# Nanobody substitutions against a DUF2187 protein

The target was a DUF2187 domain-containing protein from Limosilactobacillus.

Target sequence: MADFEIGDIVKGKKFGPLEHEFSGVVEKVYTNSIMVSIQDFDPSDKSGVNELNGRAVIRQKEAKMVKAVPREEKKDDEETAEDAKSSKKS

Starting nanobody, numbered sequentially along the chain: QVQLQESGGGLVQAGGSLRLSCVASGRISDSTVTVWFRQAPGKERKFVAAISPQGITLAESVKGRFTISRDNAKNTVHLQMNSLKPEDTAVYYCHSFDFGTLEEYWGKGTQVTVSS

Structure prediction before any mutation:
């Protein structure tokens, strides 16, 4: 699953008032889009970033993964990492 | 490798304040973003705040209550948490990412517990 998670570092194409690619941190994940806190951008785009209030909602298919945070297994039951529970669930 | 260490967590009454610190053990470049996340038991990790030389972002749920700052001389990022609510109870941890080297660094987390 090439899904994004909160905390992933991603790169976006030029977007709205921005003339260049930008990078940032995923704040929220929606069904088909992600909200990105813009953190690295061409200095010439500073005013555009301010106009966007530092955030862009971009389509997941238009985002590129730069660095994924570690993925945790997501189950109905919590999973412990310790073998003492050995209750490594489904 | 750079390591991050969080501190400042603890038990506090609702309405109280805590100041978290994220201290880097090595030098962090000006190309670095530092992010605070939090995670409560059985819940998904949530974004809290990010800071870099380019700017600050706060999650909507904490705007007006939390502030984030960076002390470059000490390689430290602070998260000032005011007007705390029981819903803020979580392990808070920091990450740093250097956009120039593409390296990522992790903290182990600090527990914040807000009692009603």
């Amino acid at each position: 699953m090439a899904d994004f998670e909160i905390g992933d570092i991603v790169k976006g194409k030029k977007f709205g008032p921005l003339e260049h690619e930008f990078s940032g941190v995923v704040e929220k994940v929606y069904t088909n889009s992600i909200m990105v806190s813009i953190q690295d951008f061409d200095p010439s785009d500073k005013s555009g970033v301010n106009e966007l209030n530092g955030r862009a909602v971009i389509r997941q298919k238009e985002a590129k993964m730069v660095k994924a945070v570690p993925r945790e297994e997501k189950k109905d039951d919590e999973e412990t990492a310790e073998d003492a529970k050995s209750s490594k669930k489904s | 490798q750079v390591q991050l260490q969080e501190s400042g967590g603890g038990l506090v009454q609702a309405g109280g304040s805590l100041r978290l610190s994220c201290v880097a053990s090595g030098r962090i470049s000006d190309s670095t973003v530092t992010v605070w996340f939090r995670q409560a038991p059985g819940k998904e990790r949530k974004f809290v705040a990010a800071i870099s030389p380019q700017g600050i972002t706060l999650a909507e749920s904490v705007k007006g209550r939390f502030t984030i700052s960076r002390d470059n001389a000490k390689n430290t990022v602070h998260l000032q948490m005011n007007s705390l609510k029981p819903e803020d109870t979580a392990v808070y941890y920091c990450h740093s990412f250097d956009f120039g080297t593409l390296e990522e660094y992790w903290g182990k987390g600090t527990q914040v517990t807000v009692s009603s």

All structures and binding outcomes here were computed, and none was measured.

## 1. Q54R

The starting nanobody was the first reference. Its CDR2 residue Gln54 lay against target Phe41 and hydrogen bonded through its backbone to target Lys46. With Q54R applied, predicted binding was about the same. Arg54 formed a salt bridge with target Asp40 and a hydrogen bond to the Phe41 backbone, but lacked the Lys46 bond. Gains and losses may have cancelled, and the reference was kept.

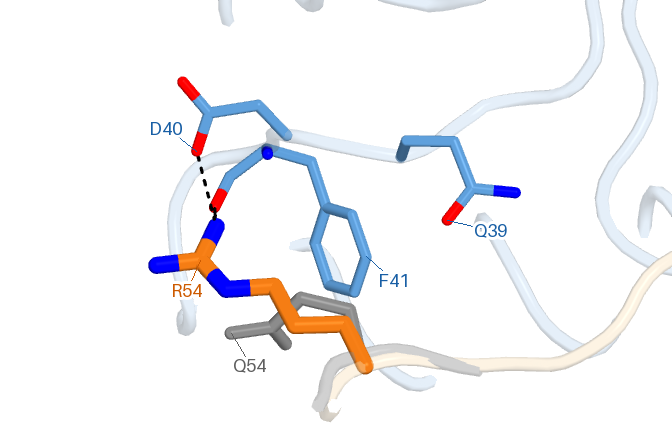
Q54R near target Gln39, Asp40 and Phe41, with the old side chain gray, the new one orange and target residues blue. In every panel, a dashed line is a polar contact in that particular model; the discussion ignores those that don't recur across predictions.

## 2. Q54I and H95F

This design replaced Gln54, beside target Phe41 and Lys46, and CDR3 His95, which grazed target Val69. Taken together, Q54I and H95F were predicted to bind less tightly than the reference. Neither new side chain could be placed reliably, so the contacts offered no explanation, and either substitution could have been responsible.

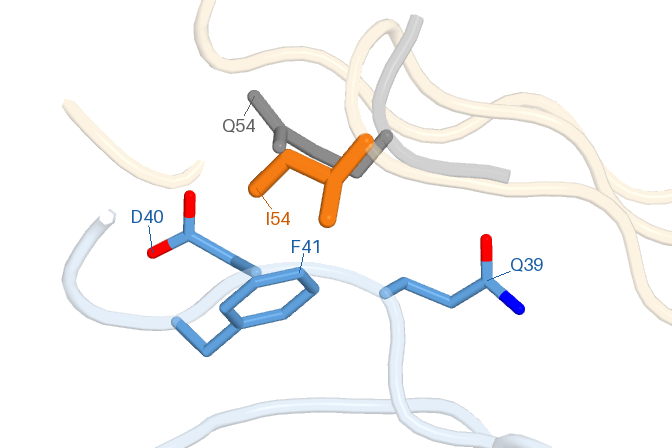
Q54I with target Gln39, Asp40 and Phe41.

## 3. V33Q and I51T

Val33 in CDR1 rested on the target strand residues Val25 and Gln39, while Ile51 in CDR2 only brushed Gln39. The computed consequence of V33Q with I51T was greatly weakened binding. The resulting pose was uncertain. A polar glutamine may have suited target Val25 poorly, or threonine may have given CDR2 less internal support, but the pair did not separate these possibilities.

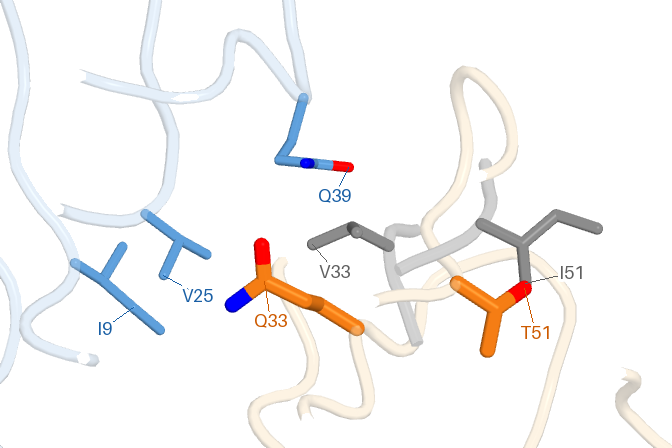
V33Q and I51T with target Ile9, Val25 and Gln39.

## 4. V33L and F97D

Val33, the neighbor of target Val25 and Gln39, was changed along with CDR3 Phe97, whose ring lay against target Ile9, Val66 and Lys67. With V33L and F97D, the modelled hold on the target loosened sharply. No dependable pose emerged. Aspartate would put a charge against a largely nonpolar patch, a cost that nearby Lys67 might not repay, though crowding by the larger leucine was also possible.

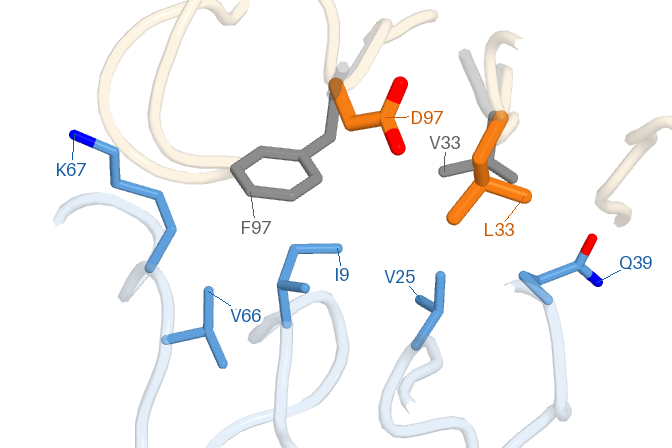
F97D and V33L laid onto the earlier design's pose, with target Ile9, Val25, Gln39, Val66 and Lys67.

## 5. F99Y

Phe99 in CDR3 sat among target Ile9, Ser23, Gln39 and Asp40. With F99Y applied, expected binding was reduced. The tyrosine's position was too uncertain to assign contacts. Since it adds only a hydroxyl, the site may have lacked either room at the ring's tip or a partner for a buried polar group.

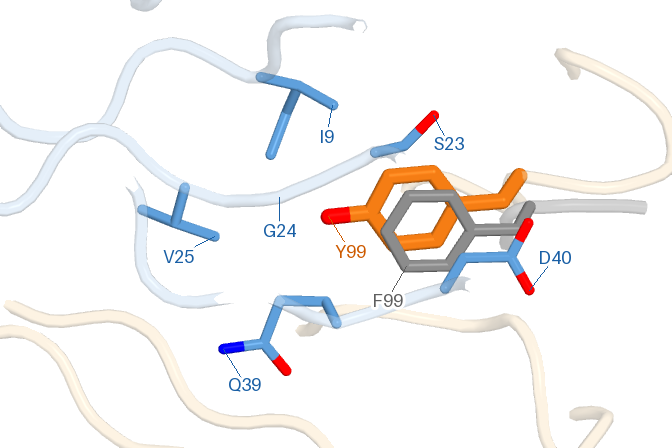
F99Y with target Ile9, Ser23, Val25, Gln39 and Asp40.

## 6. F99T

Here the same ring, between target Ile9, Ser23, Gln39 and Asp40, gave way to a small branched side chain. Taken alone, F99T was predicted to bind far less tightly than the reference. Its contacts could not be established, but threonine was probably too short to span the surface that phenylalanine covered. The milder loss with tyrosine was consistent with the ring supplying much of this position's value.

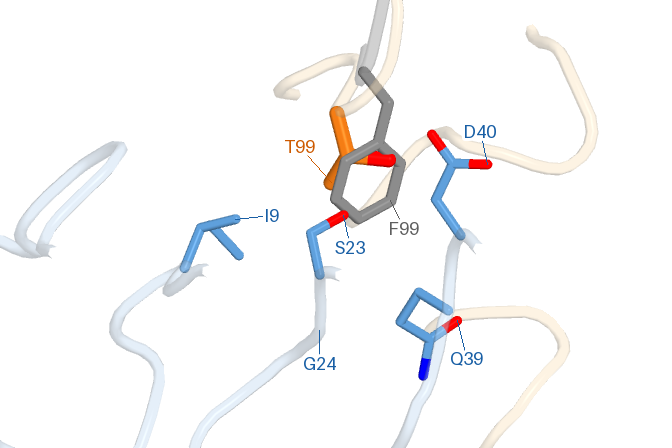
F99T with target Ile9, Ser23, Gln39 and Asp40.

## 7. F97I

Phe97, in contact with target Ile9, Val66 and Lys67, was exchanged for another hydrophobic residue. The predicted consequence of F97I was much weaker binding. The model gave no trustworthy placement, but hydrophobicity alone seemed insufficient here. Isoleucine branches close to the backbone and probably could not reproduce the reach or flat face of the ring.

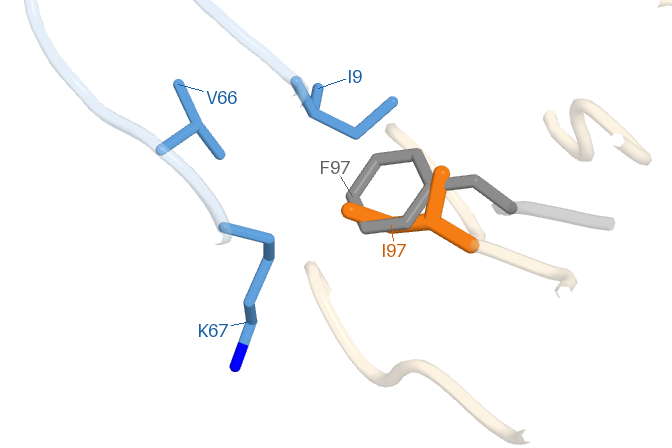
F97I with target Ile9, Val66 and Lys67.

## 8. S52H

Ser52 in CDR2 hydrogen bonded to target Gln39. With S52H, the nanobody's computed grip loosened, and the starting design remained the reference. The new pose was unresolved. Histidine can also form hydrogen bonds, but its bulk may not have fitted where the small serine approached the target strand.

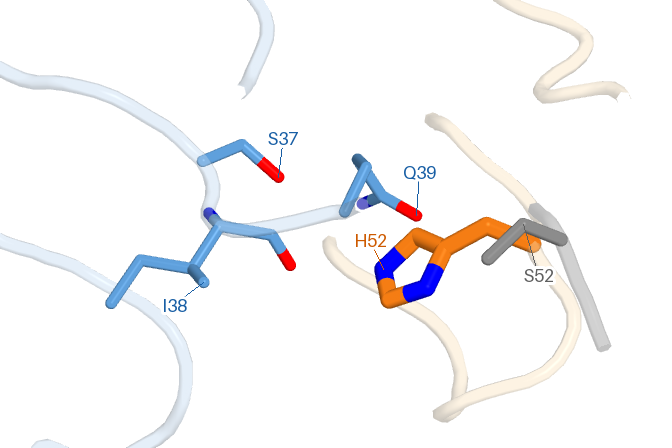
S52H laid onto the earlier design's pose, with target Ser37, Ile38 and Gln39.

## 9. L58P and E104Y

Leu58 in CDR2 made a backbone hydrogen bond to target Arg55, and Glu104 in CDR3 leaned on target Lys67. With L58P and E104Y applied, predicted binding was enhanced, and this design became the reference.

Pro58 kept the Arg55 bond. Tyr104 covered target Ile9, Lys67 and Val69 and hydrogen bonded to the backbone of target Gly7. Elsewhere, binder Phe47 lost contact with target Val25, and binder Trp106 with target Val69. The tyrosine's wider coverage was a plausible cause of the gain, although this design alone could not divide the credit.

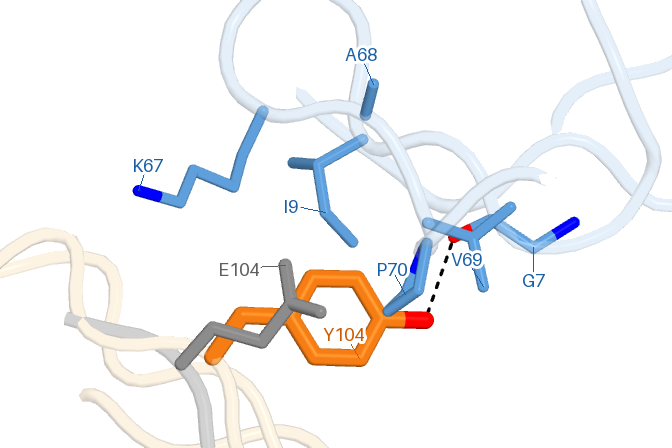
E104Y with target Gly7, Ile9, Lys67 and Val69.

## 10. F97Y and Y104L

Phe97 touched target Ile9, Val66 and Lys67, while Tyr104 touched Ile9, Lys67 and Val69 and bonded to Gly7. The variant combining F97Y and Y104L was expected to bind less tightly than the new reference. Tyr97 no longer met Val66, and Leu104 retained only Lys67 and Val69. Thinner packing at either position, or the missing backbone hydrogen bond, could have accounted for the decline.

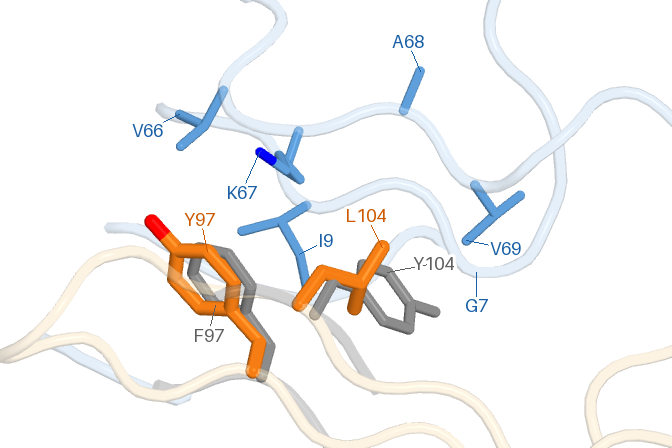
Y104L and F97Y with target Gly7, Ile9, Val66, Lys67 and Val69.

## 11. L102Y and Y104D

Leu102 in CDR3 skimmed target Val66 and Lys67, and Tyr104 engaged target Gly7, Ile9, Lys67 and Val69. The modelled consequence of L102Y with Y104D was severely weakened binding. Neither residue could be located with confidence. Aspartate was probably too short and polar to replace the tyrosine, but a penalty from the new ring at 102 could not be excluded.

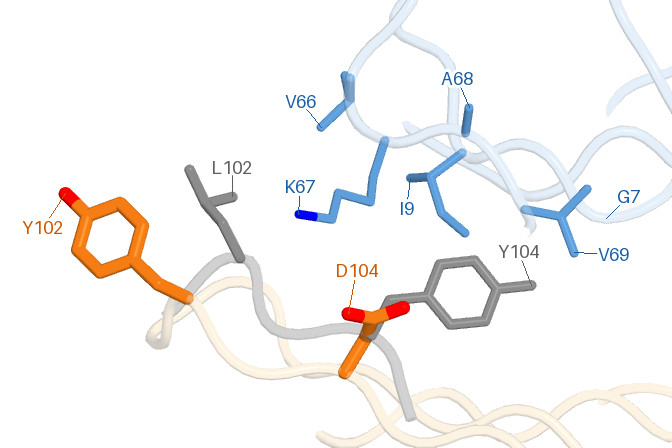
Y104D and L102Y laid onto the earlier design's pose, with target Gly7, Ile9, Val66, Lys67 and Val69.

## 12. F97W

This substitution enlarged the Phe97 ring that faced target Ile9, Val66 and Lys67. With F97W, the predicted hold on the target loosened. Trp97 met the same residues, but binder Tyr104 lost its bond to target Gly7, and binder Val33 left target Val25. New contacts from binder Thr57 to target Gln39 and from Tyr104 to target Pro70 apparently did not compensate. The larger ring may have displaced its neighbors, suggesting a site sensitive to shape as well as aromatic character.

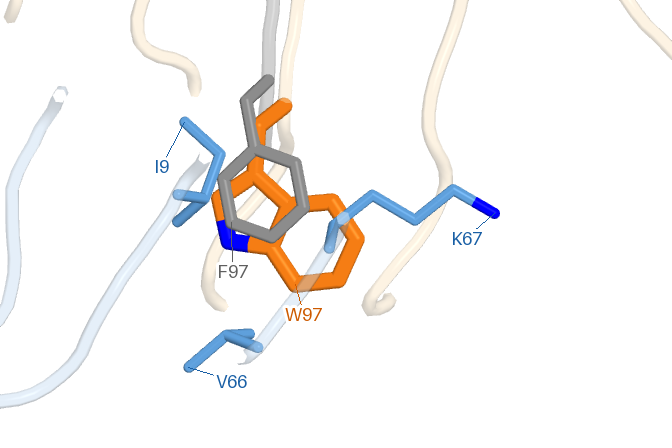
F97W with target Ile9, Val66 and Lys67.

## 13. D30S

Asp30 in CDR1 had no consistent contact with the target. With D30S applied, computed binding was roughly maintained, and the substitution was not carried forward. Ser30 likewise found no steady partner, although binder Phe47 picked up target Ser37. The position probably lay too far from the interface for this change to matter.

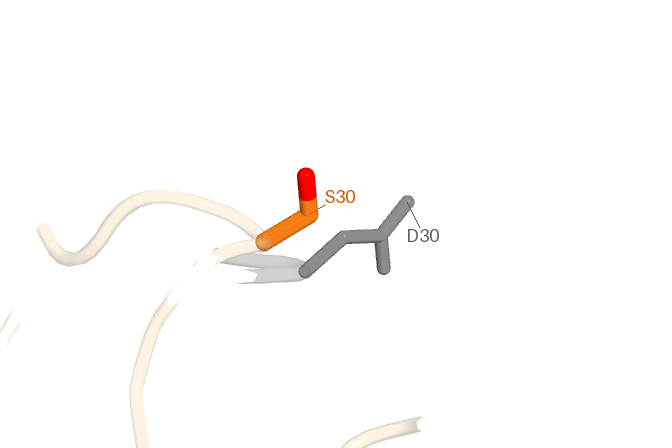
D30S, with no target residue close enough to be drawn.

## 14. G55I

Gly55 in CDR2 made only marginal contact with target Gln39. Taken alone, G55I was predicted to bind far more tightly than the reference, and it joined L58P and E104Y in a new reference.

Ile55 settled against target Gln39 and Phe41. In the binder framework, Arg45 gained packing with target Ile6 and Phe47 with target Ser37, while the hydrogen bond from binder Thr57 moved from target Ser37 to Gln39. Isoleucine likely filled space that glycine had left empty beside the Phe41 ring, burying more nonpolar surface.

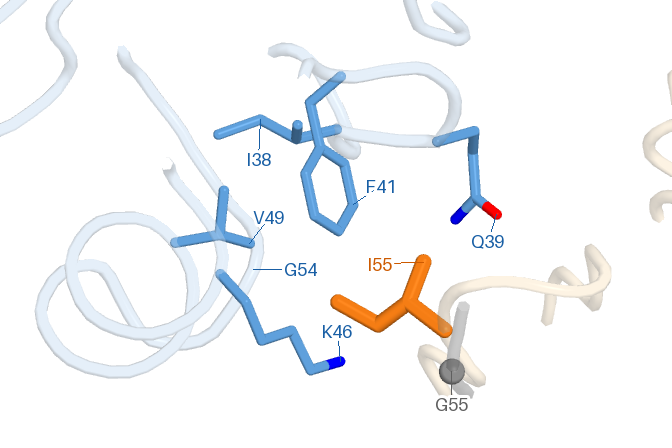
G55I with target Ile38, Gln39, Phe41, Lys46 and Val49.

## 15. Y104E

Tyr104 now lay across target Ile9, Lys67, Val69 and Pro70 and still bonded to the Gly7 backbone. The expected consequence of Y104E, a return to the starting residue, was weakened binding, so tyrosine stayed.

Glu104 touched only Lys67. Binder Arg45 lost its packing with target Ile6, while binder Phe47 regained target Val25 and binder Thr57 regained target Ser37 and Arg55. Because Pro58 remained, this design isolated the benefit of tyrosine. Its ring and hydroxyl seemed to offer more than a negative charge near the lysine.

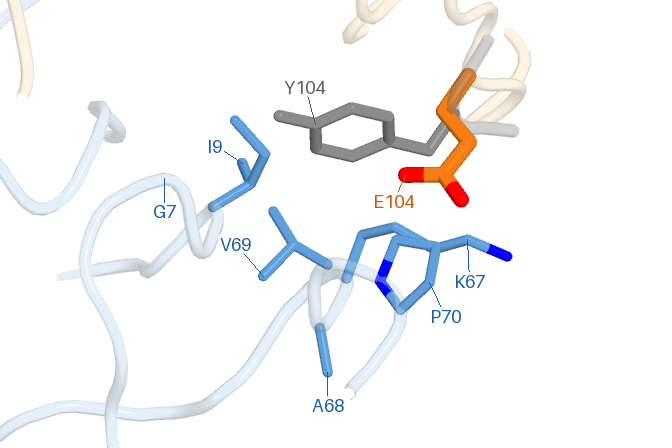
Y104E with target Gly7, Ile9, Lys67, Val69 and Pro70.

## 16. I55V

Ile55, resting on target Gln39 and Phe41, was shortened by one carbon. With I55V, the modelled grip loosened, and isoleucine was retained. Val55 reached the same partners but probably filled the space less completely. Binder Arg45 also traded packing with target Ile6 for a salt bridge to target Glu5, and binder Thr57 regained target Ser37, so the contacts did not single out a cause.

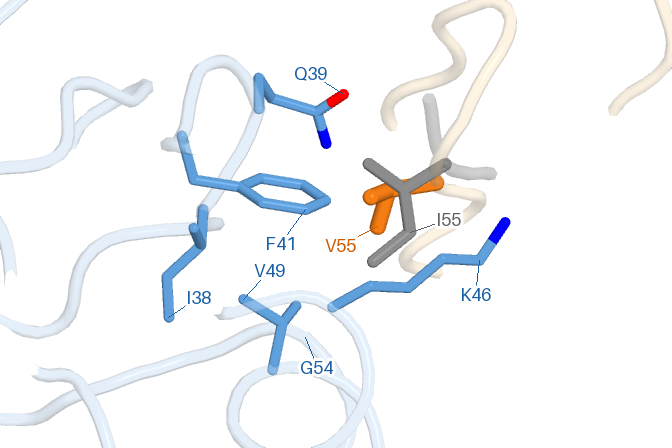
I55V with target Ile38, Gln39, Phe41, Lys46 and Val49.

## The final design and the target's preferences

Design 14, carrying G55I, L58P and E104Y, was the best overall. It was predicted to bind far better than the starting nanobody, with moderate confidence in the modelled interface.

Final sequence: QVQLQESGGGLVQAGGSLRLSCVASGRISDSTVTVWFRQAPGKERKFVAAISPQIITPAESVKGRFTISRDNAKNTVHLQMNSLKPEDTAVYYCHSFDFGTLEYYWGKGTQVTVSS

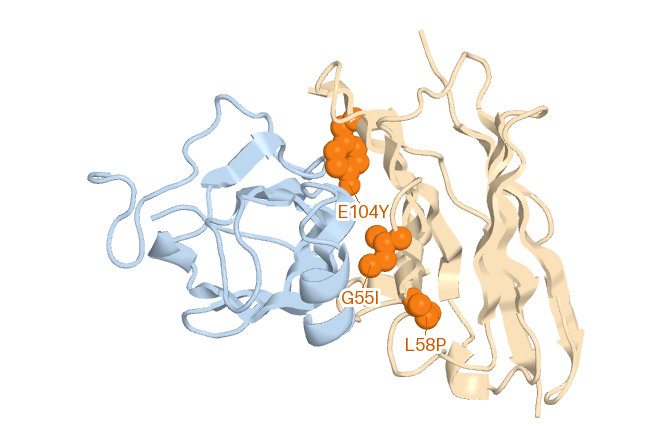
The whole final complex, with the target pale blue, the binder pale orange and side chains that differ from the start as orange spheres.

The predictions favored aromatic rings in CDR3 gathered around target Ile9. Binder Phe97 also covered target Val66 and Lys67, and binder Phe99 reached target Ser23, Gln39 and Asp40. Tyrosine at 104 combined broad packing with a hydrogen bond to the target Gly7 backbone.

In CDR2, they favored isoleucine over glycine or valine at 55, against target Gln39 and Phe41, and a small hydrogen-bonding serine over histidine at 52. Pro58 preserved the backbone bond to target Arg55, but its own contribution was never isolated. Binder Val33 and Val35 covered target Val25, although Val33 was only changed in pairs. Arginine at 54 and serine at 30 were tolerated without clear gain.

The predictions argued against shrinking or enlarging Phe97, removing the Phe99 ring or adding a hydroxyl to it, and placing an acid at 104. Overall, they favored closely fitted nonpolar packing, and designs that gained a salt bridge did no better.